Student: What surface does this minibinder cover on its target, a tetratricopeptide repeat protein from Allobacillus?

Target sequence: MEEQLNQAMTLRENGELNKSKSLLVELAEIYPFYASINYECAQSLMLVGKESEAVPYFEQALRLGLPSEALADTYIYLSQGYQVIGDQERAIEAFQKGNQLKQEQNKLEQHQRAVDANKVTE

Starting binder: MSEEELEEIEEELEELIEALEELLSFVIEAIKDDDGDEEDKKRALEVAKERARKIKKKARKILAKNATKKHRELWNKMLFLLAKIGIEIDKVLK

In silico complex, binder last:
Amino acid sequence: MEEQLNQAMTLRENGELNKSKSLLVELAEIYPFYASINYECAQSLMLVGKESEAVPYFEQALRLGLPSEALADTYIYLSQGYQVIGDQERAIEAFQKGNQLKQEQNKLEQHQRAVDANKVTE
Amino acid sequence: MSEEELEEIEEELEELIEALEELLSFVIEAIKDDDGDEEDKKRALEVAKERARKIKKKARKILAKNATKKHRELWNKMLFLLAKIGIEIDKVLK
């Protein structure tokens, strides 16, 4: 599992996006209950223009639990996938959730930058 | 791939991000137009939708050359803009 996941990430870094996607789809079929594998599979599908196919993998990753820093982007990816499917209600809901999470993330980052700037005066 | 080639890919993606930002501004302004003909508004939004599709396709072709972490971050920003453009257009065309 981990060796094949590392291979898929290396393929992605090298621009071999379809090969990486094929490996990750295979990994998600073998190991369907890892949030990270479902997430990376969905990401590869987004990169090769198969957004509708990415939707069930993003949904599974959310059900299994993603770290909070990945949530905003995941909902934005879902919004794109739902738009391609033609499910506008779900696309709007996912976009609103993702946008809300990004705004919360930005507020936290602005606060941290202000804290760090005050430390420079020490 | 050479550092120059990677920088060219990054620059191409940034140009497409600028194009999407301009397209989003166009869409928002078209929706706000109080004295426009509703048929003309819908035509403008259909053109915007097709342009967004073409920009997305071009970005994917560029990413097929190489997809570093930086290039994927730019792609994620493009996906955000594309999602927002699509949502705004569909408010009128649906």

Tutor: A mostly helical face, where the target's nonpolar and aromatic M46, L47, I76, Y77, I92 and F95 lie among polar residues such as R12, E51 and Q83. The binder covers it mainly with helix 3, helped by helix 2. All structures and outcomes here are computed, with nothing measured.

Student: The first step makes A64T, L82Q and I87N. A64 and L82 only graze the target, while I87 nestles against its Q83, A91, I92 and F95. What happens?

Tutor: Predicted affinity falls sharply, and no reliable pose emerges. Polar asparagine probably suits that greasy patch poorly, though no edit is isolated.

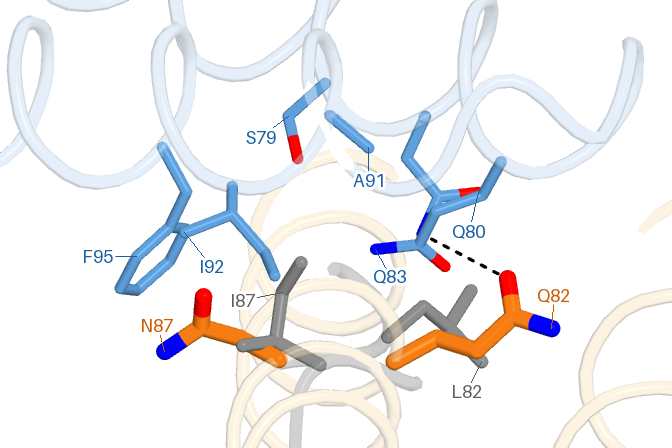
I87N and L82Q near target Q83, I92 and F95, with old side chains gray, new ones orange and target residues blue. Throughout, dashed lines are the polar contacts of just the one model drawn; the text goes by what most predictions agree on, which may be fewer bonds.

Student: What about A67Y, L82Y and A83L? The first two positions make glancing contact; A83 rests on target Q80 and F95.

Tutor: The modelled interaction gets much weaker. Y67 meets target R12 and L47, and L83 adds target I76 and S79, but polar bonds elsewhere disappear. Extra bulk may disturb the fit.

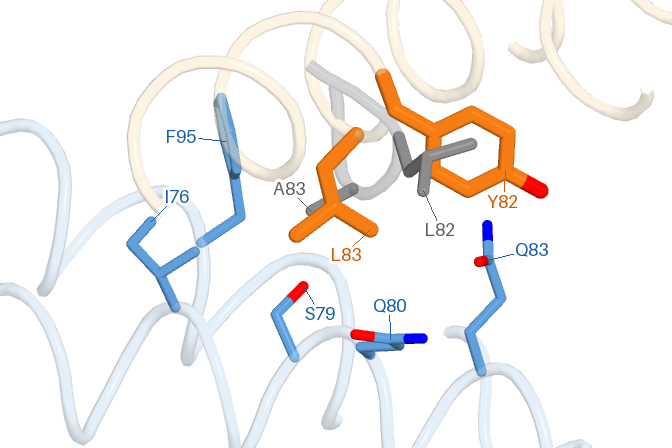
A83L and L82Y beside target I76, S79, Q80, Q83 and F95.

Student: And K56R in helix 2? The lysine forms a salt bridge with target E51 and a hydrogen bond with Q80.

Tutor: Predicted affinity is lower. Arginine keeps both, so the contacts don't explain it.

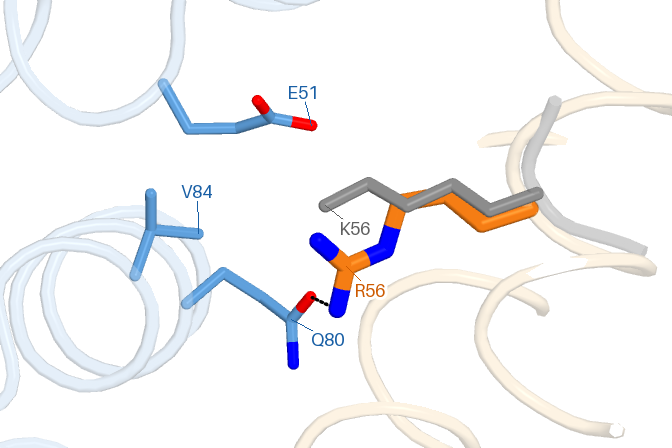
K56R with target E51, Q80 and V84.

Student: G86, in helix 3, brushes target Q83. What does G86A do?

Tutor: Its predicted effect is negative. The added methyl presses on Q83, perhaps explaining why binder A83 loses its backbone hydrogen bond to that residue.

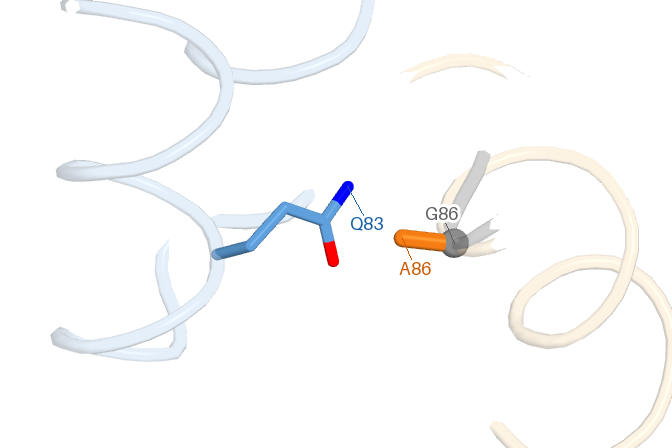
G86A beside target Q83.

Student: How about A64L and L82Q, both peripheral, with D90M, whose aspartate hydrogen-bonds to target Q88?

Tutor: Predicted affinity is essentially unchanged, so the starting design remains the current lead. M90 lies against target Q83 and Q88, where packing may offset the lost bond.

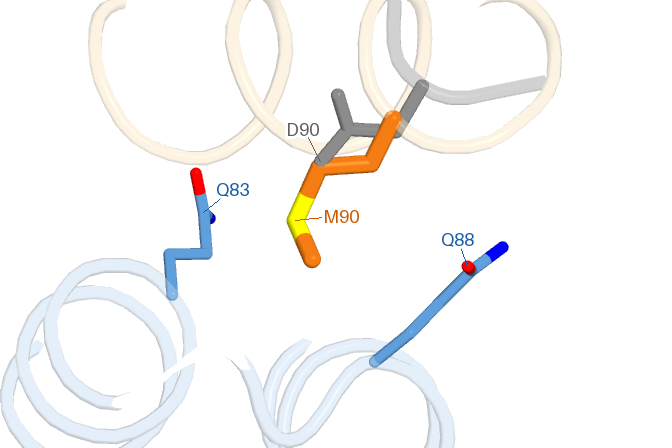
D90M with target Q83 and Q88.

Student: Next are L79Q, A83M and I87V. L79 contacts target M46 and Y77, while A83 and I87 share target F95.

Tutor: Predicted affinity drops steeply, leaving no trustworthy pose. Changing polarity and size together plausibly spoils helix 3's nonpolar face.

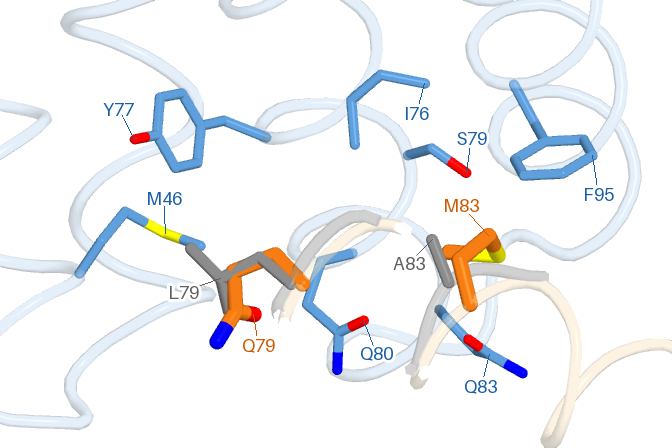
A83M and L79Q among target M46, Y77, Q80 and F95.

Student: R72, in helix 3, forms a salt bridge with target E13 and sits against target R12. What follows from R72Q?

Tutor: Predicted affinity rises greatly, making this the current lead. Glutamine gives up the bridge but hydrogen-bonds to R12, probably relieving repulsion between positive charges. Binder R60 and A67 also gain hydrogen bonds to the target's backbone.

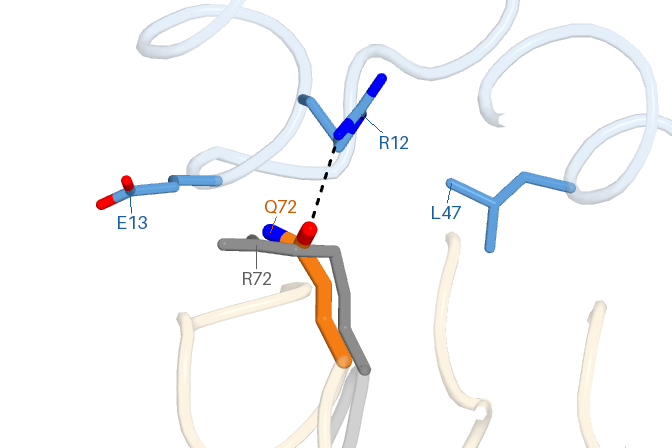
R72Q with target R12, E13 and L47.

Student: On that design, what of W75F, K84A and I87V? W75 touches target L47, and the other two touch target F95.

Tutor: The predicted effect is strongly negative. Those contacts persist, but V87 no longer reaches target Q83 or A91. Three smaller side chains may fill the interface less well.

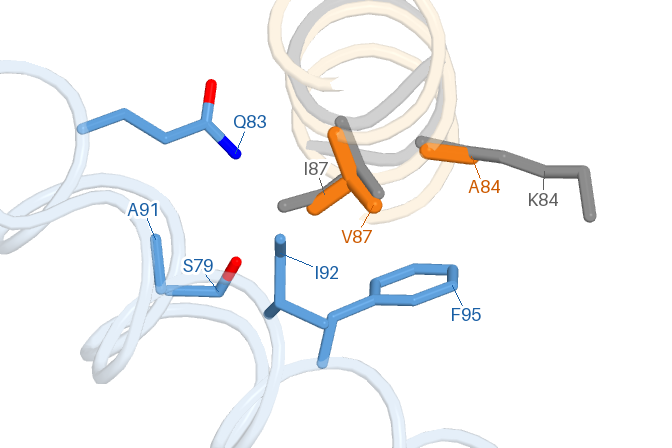
I87V and K84A near target Q83, A91, I92 and F95.

Student: Loop residue N66 skims target E13, N14 and G15. Does N66G matter?

Tutor: Predicted affinity holds about level, and the edit isn't kept. Glycine skims the same stretch, suggesting the side chain contributes little here.

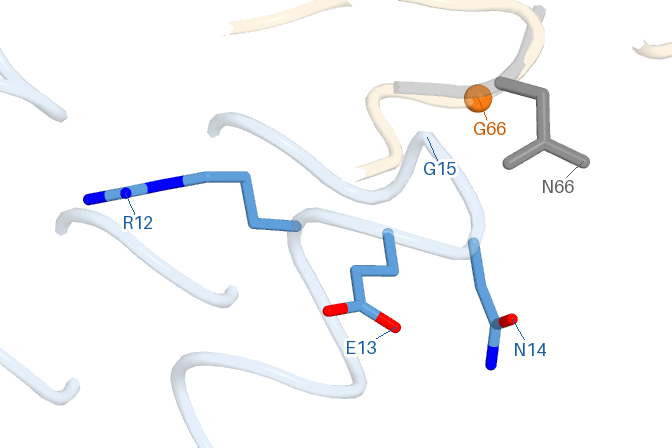
N66G beside target R12, E13, N14 and G15.

Student: Consider R60E, N76R and K84E. R60, in helix 2, pairs with target E51; N76 hydrogen-bonds to target Y77; K84 leans on target F95.

Tutor: The modelled interaction becomes far weaker. R76 and E84 keep those partners, but E60 puts a negative charge beside target E51. That repulsion is a likely contributor.

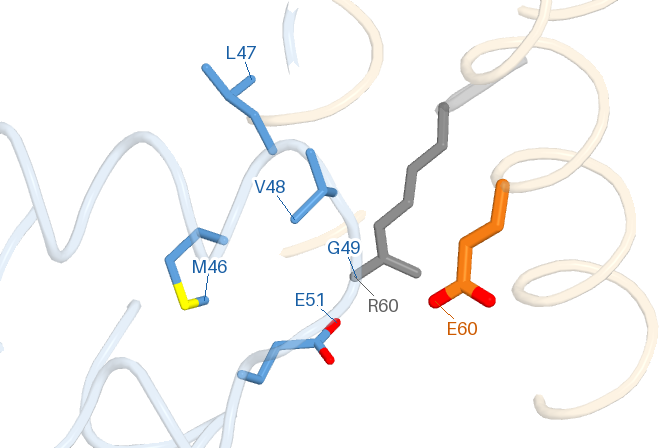
R60E with target M46, L47, G49 and E51.

Student: What if R60M replaces that arginine instead, alongside G86T near target Q83 and K94L, whose lysine touches target Q88?

Tutor: Predicted affinity is far lower, with no dependable pose. Losing the salt bridge could matter, as could crowding at binder position 86.

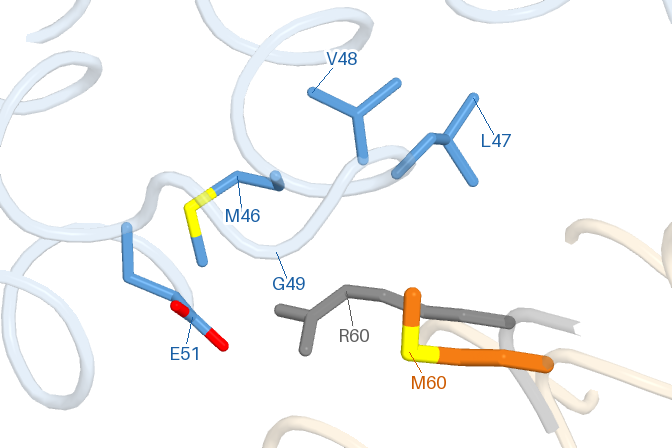
R60M with target M46, L47, G49 and E51.

Student: And A64P, A67K and K84Y? A64 grazes target G15 and L17, A67 bonds backbone to backbone with target E13, and K84 meets target F95.

Tutor: Predicted affinity falls a long way. The binder sits differently, with P64 and K67 making no lasting contact and Y84 leaving F95. Proline may distort helix 2.

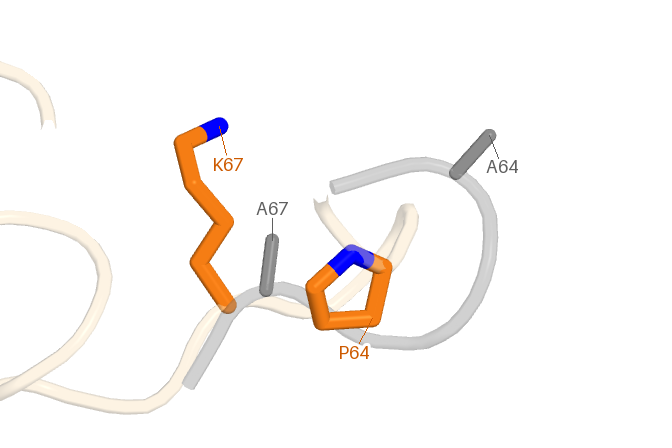
A67K and A64P, with the old binder laid onto the new pose and no target residue near enough to draw.

Student: Suppose A67K comes with K84R and K94M, at positions touching target R12, F95 and Q88 respectively?

Tutor: The modelled interaction weakens. K67 bonds to target E13, R84 keeps F95, and M94 only grazes Q88. Binder Q72 loses its hold on R12, which may contribute.

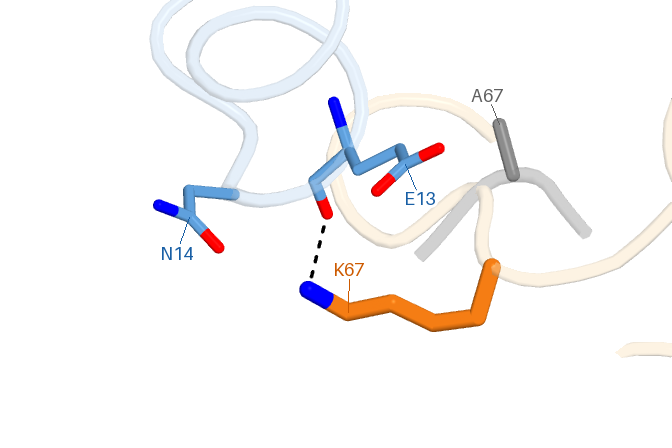
A67K near target E13 and N14, with the old binder laid onto the new pose.

Student: What about A67V alone, where the loop meets target R12 and E13?

Tutor: Predicted affinity falls. Valine preserves both contacts and binder N66 gains a bond to E13, but Q72 again lets go of target R12, possibly the greater cost.

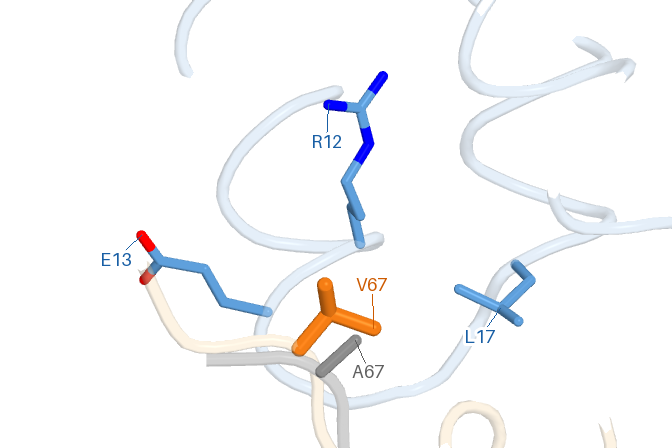
A67V with target R12, E13 and L17.

Student: And W75F alone, changing the ring that rests on target L47?

Tutor: The predicted effect is large and negative. Phenylalanine still touches L47, though binder R60 no longer does. Tryptophan's larger ring may support this region, and its loss could suffice to explain the earlier step containing W75F.

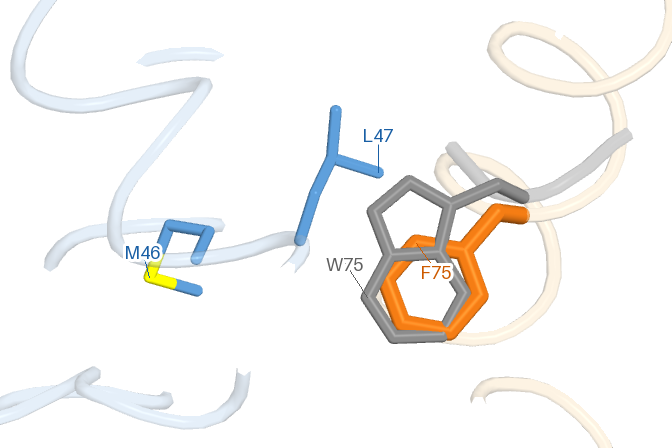
W75F beside target M46 and L47.

Student: Now A67V joins L79I and I89A. A67 meets target R12 and E13, L79 touches target M46 and Y77, and I89 has no regular target partner.

Tutor: Predicted affinity is higher, and all three edits enter the current lead. I79 lies against target I76 and Y77, while A89 stays out of contact. Binder Q72 switches its hydrogen bond from target R12 to Q43, and W75 gains one to target Y77. Since A67V alone is unfavorable, one or both companions probably improve the fit.

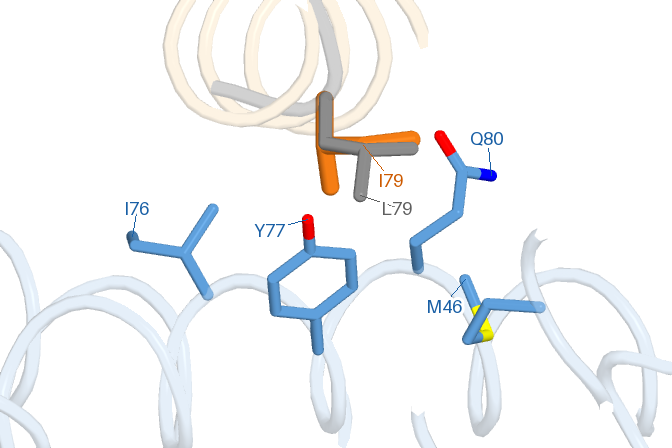
L79I among target M46, I76, Y77 and Q80.

Student: How does K56R fare in this setting, with the lysine still paired to target E51?

Tutor: The modelled interaction gets much weaker, and no convincing pose appears. Charge is preserved, so shape may matter, but there are no contacts to confirm that.

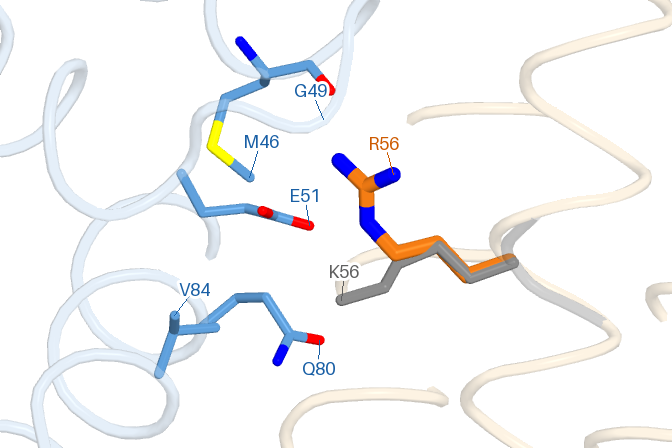
K56R near target E51, Q80 and V84, with the variant laid onto the earlier design's pose.

Student: Which design comes out best overall?

Tutor: The one carrying A67V, R72Q, L79I and I89A. Its interface is confidently modelled, and its predicted affinity is far higher than at the start.

Its sequence: MSEEELEEIEEELEELIEALEELLSFVIEAIKDDDGDEEDKKRALEVAKERARKIKKKARKILAKNVTKKHQELWNKMIFLLAKIGIEADKVLK

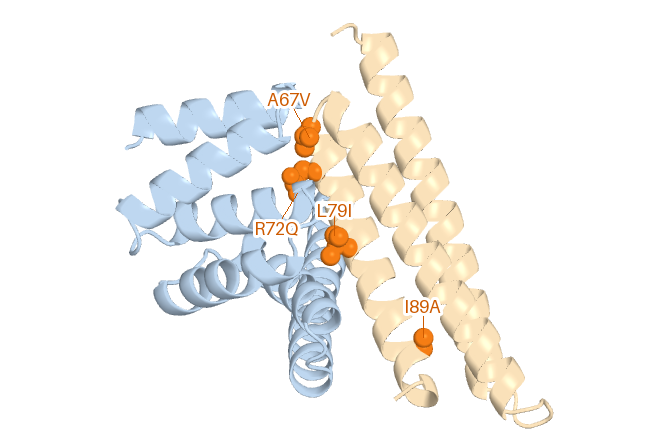
The final complex, with the target pale blue, the binder pale orange and changed side chains as orange spheres.

Student: So what does this target want from a binder?

Tutor: The predictions favor a closely fitted nonpolar face on helix 3: tryptophan at 75 against target L47 and Y77, an aliphatic residue at 79, and F80, small A83 and I87 around target F95. Of these, only W75 is tested alone.

Around that core, they favor neutral, hydrogen-bonding glutamine at binder position 72, lysine at 56 and arginine at 60 facing target E51, and glycine at 86. They argue against arginine at 56 or 72 and a smaller ring at 75. Less certainly, since those edits come in groups, they disfavor removing the positive charge at 60, adding bulk at 83, or putting polar side chains at 79 and 87.